# Fitting a nanobody to an Armatimonadota DNA methyltransferase

A tryptophan, set in a helix next to a strand and a leucine-rich loop, is the most distinctive residue of this binding site. The target is a DNA methyltransferase from an Armatimonadota bacterium, possibly just one domain of it, and the binder is a nanobody. None of the binders described here was made or assayed; all structures and effects on binding are computed.

Target sequence: MQGTLLMYRILSTVISPLAAYWRAVEQALQTGDATEHTHRPALVQLIQHLQPDARVIHEPKRIACGAPDIAVQRTLGGVPFTVGYIETKDVDVSLDEAERSEQLMRYRTALPNLILTNYREFRWYVEGELRRKATLTPLLMRVQHSTSNWE

Starting nanobody: QVQLQESGGGLVAAGGSLRLSCAASGNISSIKFMGWYRQAPGKERELVASILSSGTTNYADSVKGRFTISRDNAKNTVYLAMASLKPEDTAVYYCAASKNVVGDLIVSFDDDYFYWGQGTQVTVSS

Predicted starting complex, target first:
Amino acid sequence: MQGTLLMYRILSTVISPLAAYWRAVEQALQTGDATEHTHRPALVQLIQHLQPDARVIHEPKRIACGAPDIAVQRTLGGVPFTVGYIETKDVDVSLDEAERSEQLMRYRTALPNLILTNYREFRWYVEGELRRKATLTPLLMRVQHSTSNWE
Amino acid sequence: QVQLQESGGGLVAAGGSLRLSCAASGNISSIKFMGWYRQAPGKERELVASILSSGTTNYADSVKGRFTISRDNAKNTVYLAMASLKPEDTAVYYCAASKNVVGDLIVSFDDDYFYWGQGTQVTVSS
């Protein structure tokens, strides 16, 4: 249920937070020096805006299946619990290839609620099965150099 | 719910011109984006030009200055005027439309990115 709420909020998002998120990603891409770590603050801010009571943990401690890049926690009755995990890849990485990696196979097997993203595409896995995808396609290419690299 | 009908493709000599048309029909009142994509043999489909309901346009770098997208709202038709055509422009051209625009983004779910037309072949002979 808790991971479902996050994806639901993304899918029915207030326009301002999603537009602000993408503008931050787009702006960082314009520098030509962005890596997968560059965009994590924008993603964290998007999550916090969509779910203000969530605690977003950047670079969480290692768990049995490995160390996913981001953990999302909430509190019920004063007790913290992890709602789910997010694994990030560079914007240029194919998620088709990434989801077949040994790392992602471990994560999908072990984690009940997982999002895989390259900041443009988001894949939501529940109990290891893909439940939803969302893709952001930029349509107003006001920044000529950076957008030509993204197709 | 939305049907897109392309026309205007064909064979043309390098340096020539063509005008593609895409007429939208059906449940079209909420369409926020229309655009042209193209796919050459063995390549992935790529954005050529797009126009938002606001009138804002966008072009791939490879066609800037040669192609112009425009819209006739009364006819719900989008045009792609193609000039100075090159053999590299040879492709099937597809019209696309979307209702799910947030700011400068289309948000697509579960590979349901666009309404698509059937495609029209453009062939530029050298």

Numbering is sequential along each chain, without an antibody scheme. The starting binder ran its third antigen-binding loop, CDR3, along the target's strand, pairing backbones from target Lys133 to Leu139. All substitutions are in the binder, and each variant was built on and compared with the baseline, the best design up to then.

## 1. p.Asn58Ser/p.Ile106Leu/p.Tyr113Asn

Asn58 in CDR2 hydrogen-bonded to the backbone of target Leu139. In CDR3, Ile106 paired with target Thr137 and packed against Leu139, while Tyr113 rested on target Thr135.

For this variant, the interface was predicted to bind better, and it became the baseline. The pose shifted: Ser58 bonded to the backbone of target Met141, Leu106 added packing on Thr137, and binder Val101 reached Leu139. Asn113 made no lasting contact. Fuller coverage of the strand may have outweighed that loss.

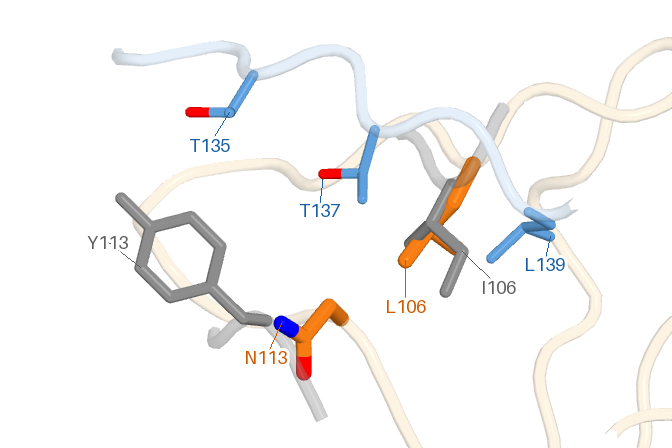
The p.Ile106Leu and p.Tyr113Asn sites near target Thr135, Thr137 and Leu139, with old side chains gray, new ones orange and target residues blue. Each close-up shows one of several predicted models, with close polar atoms joined by dashes; only those that persist from model to model count as bonds in the text.

## 2. p.Phe33Gly/p.Leu52Tyr/p.Asp104Gly

Phe33 in CDR1 packed against target Leu139, which Leu52 in CDR2 only grazed. Asp104 in CDR3 paired with that residue's backbone and touched target Leu140.

The predicted effect on binding was strongly unfavorable. No reliable pose emerged, so the baseline stood. Two flexible glycines and a bulkier tyrosine may together have unsettled the surface around Leu139.

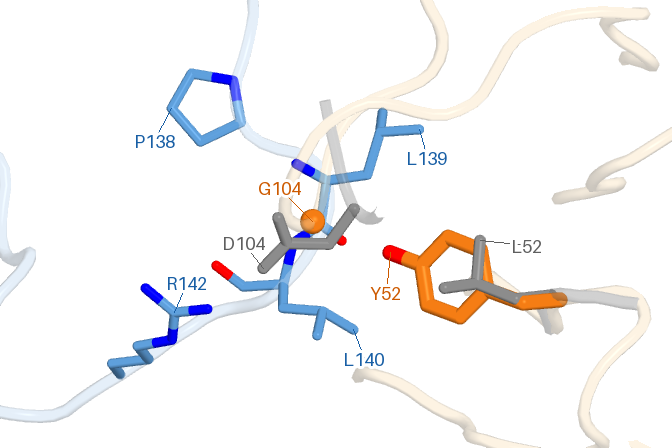
The p.Asp104Gly and p.Leu52Tyr sites, overlaid on the baseline pose, near target Leu139, Leu140 and Arg142.

## 3. p.Ser58Arg/p.Leu105Trp/p.Ser108Asp

Ser58 bonded to the backbone of target Met141. In CDR3, Leu105 nestled among target Leu18, Trp22 and Leu136, and Ser108 paired with target Thr135.

In this model, the substitutions appeared to leave the binder much worse at binding, and they were dropped. The complex could not be placed with confidence. Tryptophan may be too large for that hydrophobic pocket, although either new charge could also have contributed.

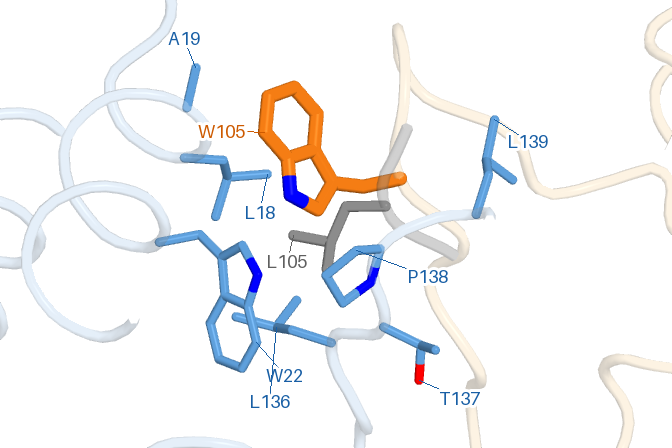
The p.Leu105Trp site among target Leu18, Trp22, Leu136 and Pro138.

## 4. p.Lys99Arg/p.Ser108Thr

Lys99 in CDR3 had no stable target contact, while Ser108 made its backbone bond to target Thr135.

This variant was predicted to bind about as well as the baseline, which was retained. Arg99 found no partner, and Thr108 kept the bond, which requires no particular side chain. Binder Val101 left target Leu139 and binder Asp111 lost its salt bridge to target Lys133, at no evident net cost.

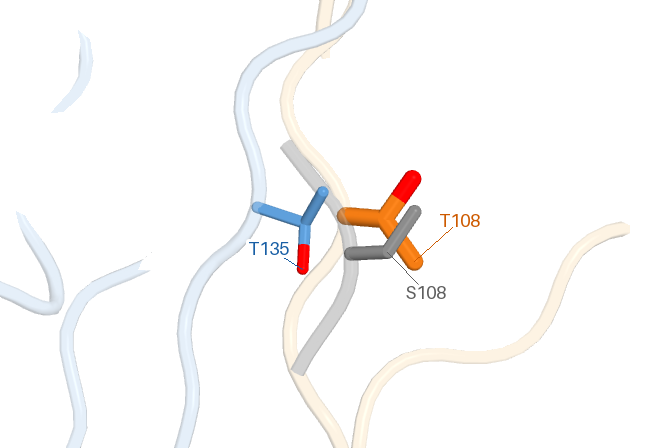
The p.Ser108Thr site beside target Thr135.

## 5. p.Phe33Tyr/p.Leu52Arg/p.Leu106Trp

Phe33, Leu106 and, marginally, Leu52 all met target Leu139, with Leu106 also holding target Thr137.

The computed effect on binding was unfavorable, so the baseline stayed. In a shifted pose, Tyr33 still packed on Leu139, Arg52 skimmed it, and binder Tyr37 bonded to its backbone. Trp106 held Thr137 but lost Leu139, suggesting that a large ring covers this spot less well than leucine.

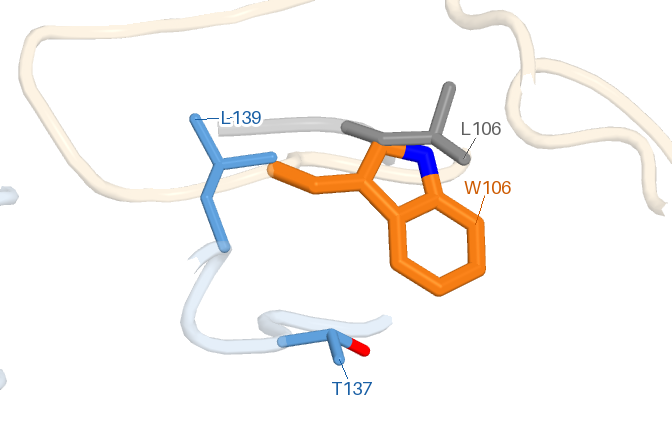
The p.Leu106Trp site beside target Thr137 and Leu139.

## 6. p.Ser50Asn/p.Ser58Ala/p.Val107Ser

In CDR2, Ser50 brushed target Leu139 and Ser58 bonded to target Met141. Val107 in CDR3 packed against target Leu136.

The substitutions appeared to leave the modelled binder far worse at binding, and were discarded. With no dependable pose, the cause is uncertain. Serine offers Leu136 little hydrophobic surface, and asparagine might crowd Leu139.

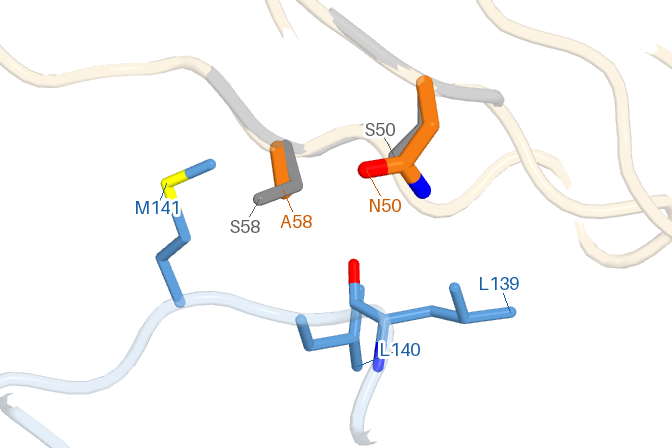
The p.Ser58Ala and p.Ser50Asn sites, overlaid on the baseline pose, near target Leu139, Leu140 and Met141.

## 7. p.Ser108Thr/p.Asn113Asp

Ser108 paired with target Thr135, whereas Asn113 had no persistent contact.

This interface was predicted to bind better, and both substitutions entered the baseline. Thr108 kept the pairing, and Asp113 remained unengaged. As the pose moved, binder Asn100 and Val102 reached target Val14, and Val102 also met target Ala19. Binder Val101 left target Leu139, and the salt bridges from binder Asp110 and Asp111 to target Arg132 and Lys133 opened. The substituted residues' own contacts do not explain the gain.

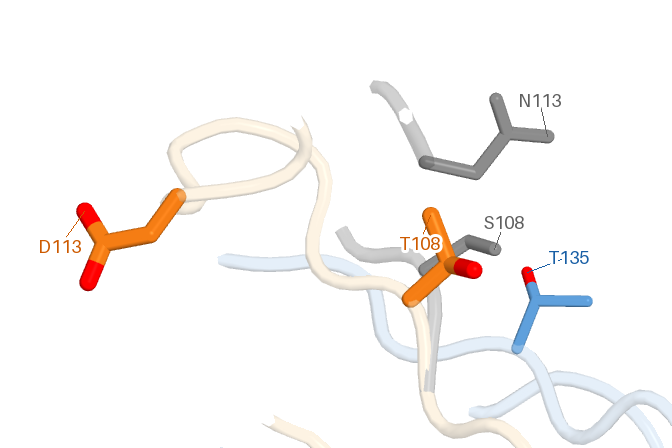
The p.Ser108Thr and p.Asn113Asp sites, shown with target Thr135.

## 8. p.Phe33Trp/p.Thr108His/p.Asp110Glu

Phe33 lay on target Leu139, and Thr108 paired with target Thr135. Asp110 in CDR3 packed against target Arg132 and Lys133 and hydrogen-bonded to the latter's backbone.

The predicted effect was very unfavorable for binding, and the baseline was kept. No convincing pose was found. All three side chains grew, and glutamate, despite preserving the charge, may overshoot a bond that aspartate can make.

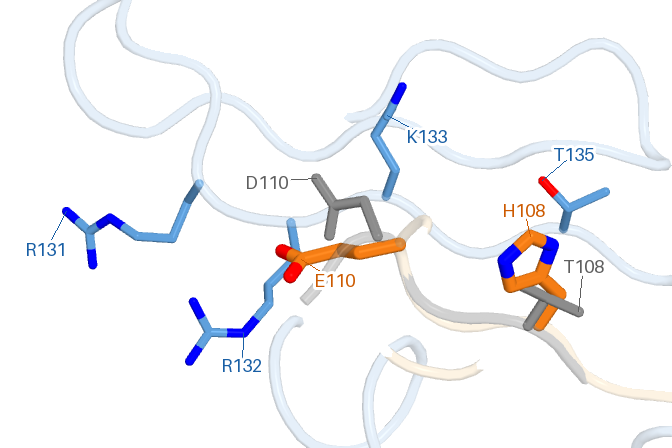
The p.Asp110Glu and p.Thr108His sites along target Arg131, Arg132, Lys133 and Thr135.

## 9. p.Thr56Asn/p.Leu105Tyr/p.Phe109Val

Thr56 in CDR2 grazed target Leu140, and Leu105 filled the pocket of target Leu18, Trp22, Leu136 and Pro138. Phe109 in CDR3 spanned target Leu11, Ser12, Val14, Arg132 and Ala134.

In the model, this binder appeared much worse at binding and was set aside. The pose shifted, and Asn56 lost touch. Tyr105 gained target Ala19 and a hydrogen bond to target Glu26 but abandoned both leucines, while Val109 made only glancing contacts. Lost hydrophobic packing probably outweighed the new bond and binder Asp110's restored salt bridge.

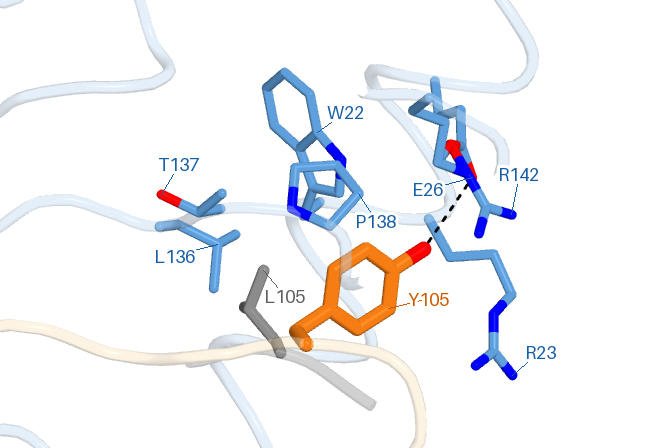
The p.Leu105Tyr site near target Trp22, Glu26, Leu136 and Pro138.

## 10. p.Phe33Leu/p.Asn100Leu/p.Phe109Gln

Phe33 touched target Leu139, Asn100 in CDR3 touched target Val14, and Phe109 covered the patch around target Leu11 and Ala134.

This variant was predicted to bind far worse and was not adopted. Its placement was uncertain. Polar glutamine seems a poor substitute for a ring on that largely nonpolar patch, though it was not tried alone.

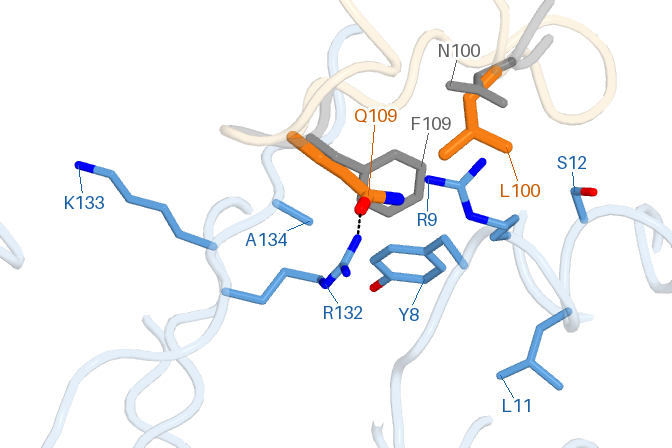
The p.Phe109Gln and p.Asn100Leu sites, shown with target Leu11, Ser12, Arg132 and Ala134.

## 11. p.Phe33His/p.Leu106Gly/p.Asp110Ser

Phe33 and Leu106 shared target Leu139, and Leu106 also held target Thr137. Asp110 gripped target Arg132 and Lys133.

The computed effect on binding was heavily unfavorable, leaving the baseline unchanged. No pose was trustworthy. Removing packing near one end of the paired strand and an acid at the other may have loosened both.

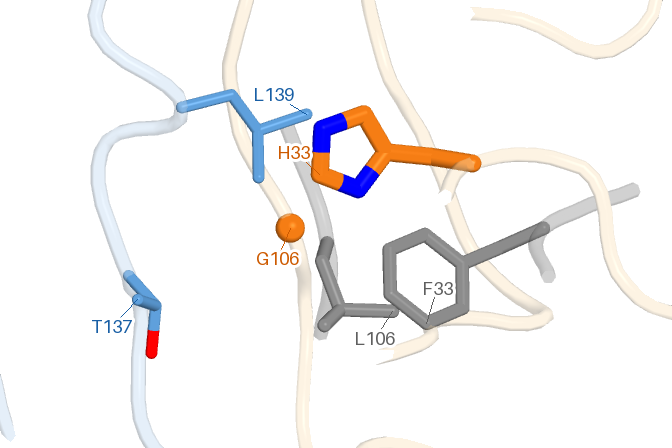
The p.Leu106Gly and p.Phe33His sites near target Thr137 and Leu139.

## 12. p.Leu106Ser/p.Val107Asp/p.Phe109His

Leu106 covered target Thr137 and Leu139, Val107 met target Val14 and Leu136, and Phe109 lay over target Leu11 and Ala134.

These substitutions appeared to leave the modelled binder far poorer at binding, and were rejected. It found no credible pose. Polar groups facing hydrophobic partners give up water with little in return, a likely penalty here.

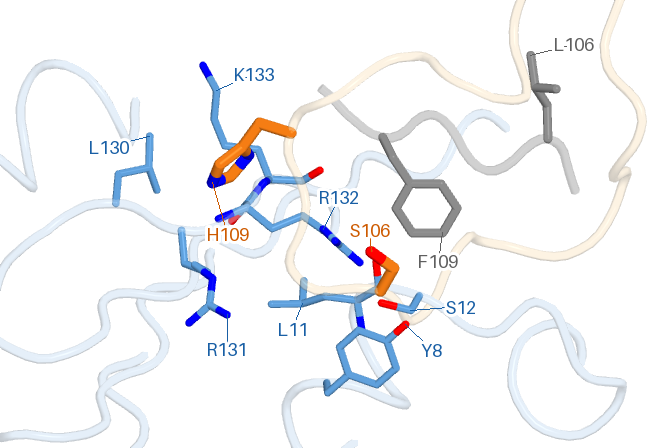
The p.Phe109His and p.Leu106Ser sites, overlaid on the baseline pose, with target Tyr8, Leu11, Ser12 and Arg132.

## 13. p.Ser30Gly/p.Asp111Gly/p.Phe114Ile

Ser30 in CDR1 and Phe114 in CDR3 had no steady contacts. Asp111 in CDR3 packed against target Arg132 and formed a salt bridge with it.

For this variant, the interface was predicted to bind better, making it the baseline. None of the new residues engaged the target. However, binder framework Leu47 now packed on target Leu139 and Met141, and binder Ser50 bonded to the Leu139 backbone, while some CDR3 contacts with target Val14, Ala19 and Lys133 faded. The benefit was presumably indirect.

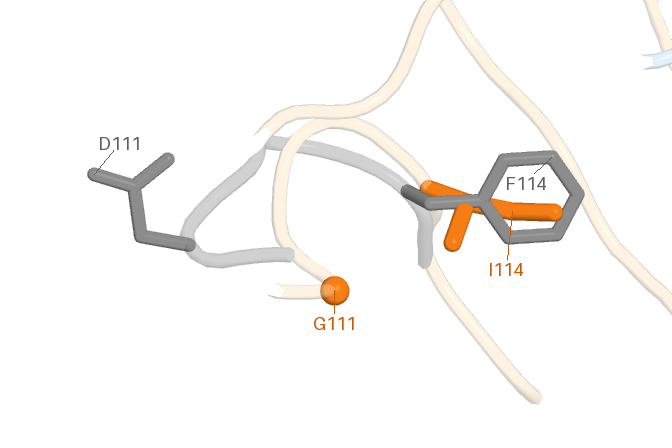
The p.Asp111Gly and p.Phe114Ile sites, with the earlier binder laid onto the variant's pose and no target residue near enough to draw.

## 14. p.Asp104Gly/p.Leu105Ile/p.Thr108Arg

Asp104 paired with target Leu139, touched target Leu140 and formed a salt bridge with target Arg142. Leu105 occupied the target's Trp22 pocket, and Thr108 paired with target Thr135.

The predicted effect on binding was sharply unfavorable, so the baseline remained. Backbone pairing survived in a shifted pose, but Gly104 lost Leu140 and Arg142, and Ile105 lost target Leu18 and Pro138. Binder Leu47 and Ser50 also let go. Pairing alone seems insufficient without well-fitting side chains.

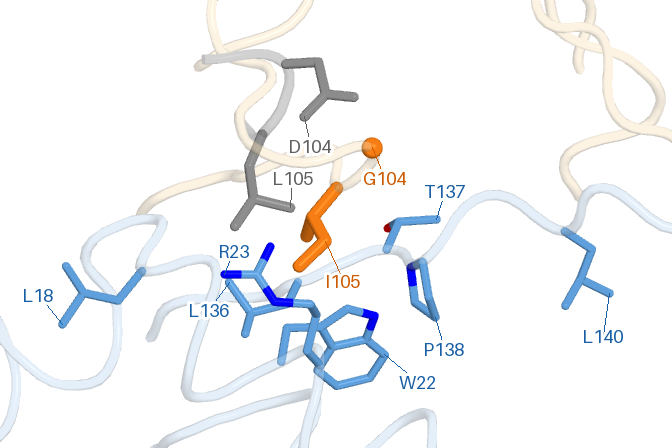
The p.Leu105Ile and p.Asp104Gly sites near target Leu18, Trp22, Pro138 and Leu140.

## 15. p.Phe33Ile/p.Leu52Asp

Phe33 packed against target Leu139, and Leu52 by now covered both target Leu139 and Leu140.

In this model, the pair appeared to leave the binder much worse at binding, and neither was kept. No reliable pose resulted. A charge pressed against two leucines is the likelier culprit, although isoleucine cannot be excluded.

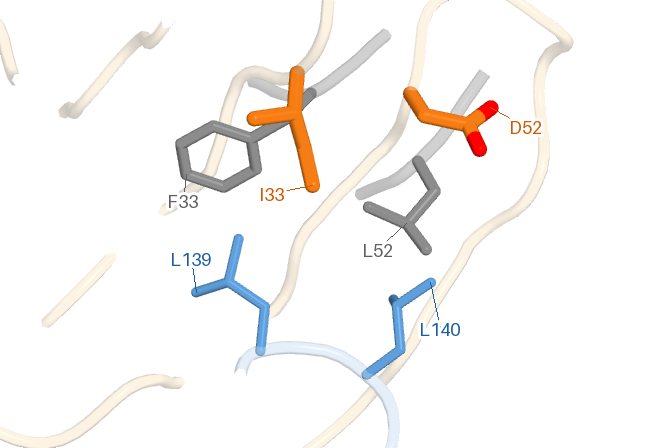
The p.Leu52Asp and p.Phe33Ile sites beside target Leu139 and Leu140.

## 16. p.Phe33Ser/p.Ser58Gly

Phe33 rested on target Leu139, while Ser58 touched target Leu140 and bonded to the backbone of target Met141.

This interface was predicted to bind better, and the variant became the baseline. Both new residues merely skimmed the target's loop. Binder Ser50 gained packing on Leu139, while binder Phe109 left target Leu11 and Ser12. Smaller side chains may have let the loop settle against its neighbors, but the contacts explain the gain poorly.

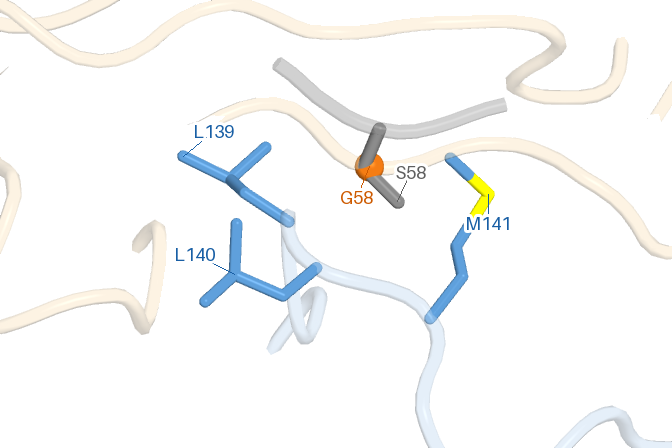
The p.Ser58Gly site beside target Leu139, Leu140 and Met141.

## 17. p.Leu106Ser/p.Phe109Gln

Leu106 held target Thr137 and Leu139, and Phe109 packed against target Ala134.

The computed effect was strongly unfavorable for binding, and the baseline stood. The binder could not be confidently positioned, plausibly because two hydrophobic supports of the paired strand had turned polar.

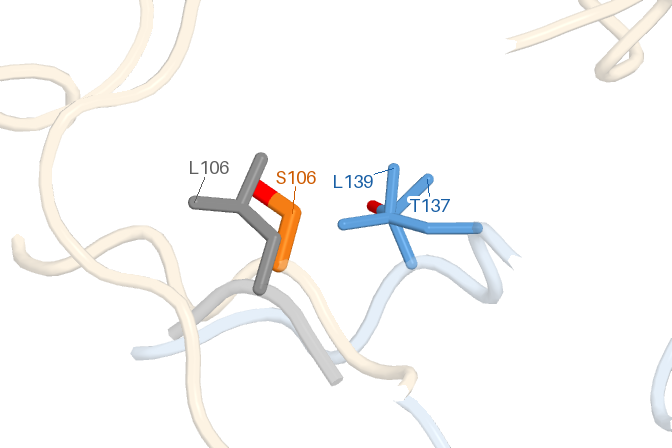
The p.Leu106Ser site beside target Thr137 and Leu139.

## 18. p.Leu105Tyr/p.Leu106Asn/p.Thr108Ile

Leu105 sat in the target's Trp22 pocket, while Leu106 and Thr108 paired with target Thr137 and Thr135, respectively.

The modelled binder appeared far worse at binding, and the substitutions were dropped. No dependable pose emerged. Tyrosine may again have misfitted the pocket, with asparagine covering target Leu139 poorly.

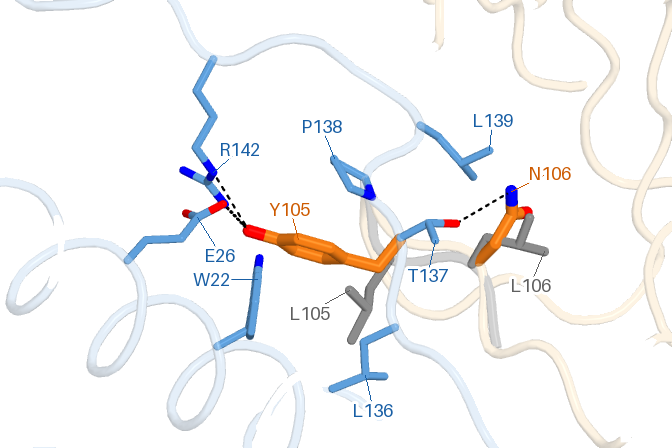
The p.Leu105Tyr and p.Leu106Asn sites near target Trp22, Glu26, Thr137 and Leu139.

## What the predictions favor

Variant 16 was the best design, predicted to bind far better than the start and with a confidently modelled interface. It carried p.Ser30Gly/p.Phe33Ser/p.Asn58Gly/p.Ile106Leu/p.Ser108Thr/p.Asp111Gly/p.Tyr113Asp/p.Phe114Ile.

Final nanobody: QVQLQESGGGLVAAGGSLRLSCAASGNISGIKSMGWYRQAPGKERELVASILSSGTTGYADSVKGRFTISRDNAKNTVYLAMASLKPEDTAVYYCAASKNVVGDLLVTFDGDDIYWGQGTQVTVSS

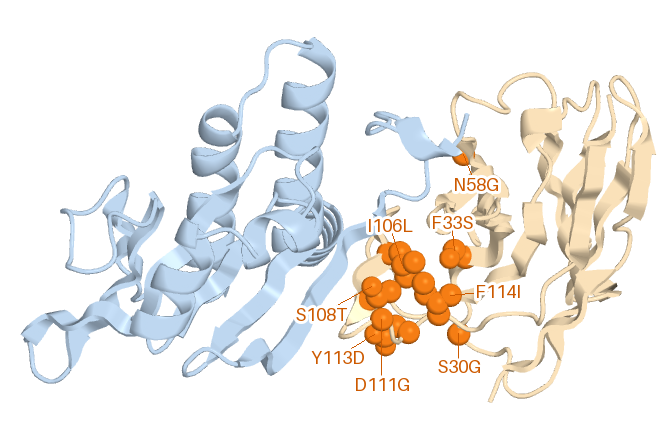
The final complex, with the target pale blue, the binder pale orange and side chains that differ from the start as orange spheres.

Because substitutions always came in groups, preferences at single positions remain inferences. The predictions favor a CDR3 whose positions 104, 106, 108 and 110 pair with the backbone of target Leu139, Thr137, Thr135 and Lys133. Along it, they favor leucine at 105 for the Trp22 pocket, leucine at 106 over Thr137 and Leu139, valine at 107 against Leu136, and phenylalanine at 109 on Ala134. Aspartates at 104 and 110 meet target Arg142 and Arg132, and a small serine or threonine suits 108.

Around target Leu139, Leu140 and Met141, they favor leucines at binder positions 47 and 52, serine at 50, and small residues at 33 and 58 together. They disfavor polar or charged replacements at 52, 106, 107 and 109, large rings at 105 and 106, and the loss of either aspartate. Even an isoleucine at 105 fitted less fully than leucine, so shape appears to matter as much as hydrophobicity.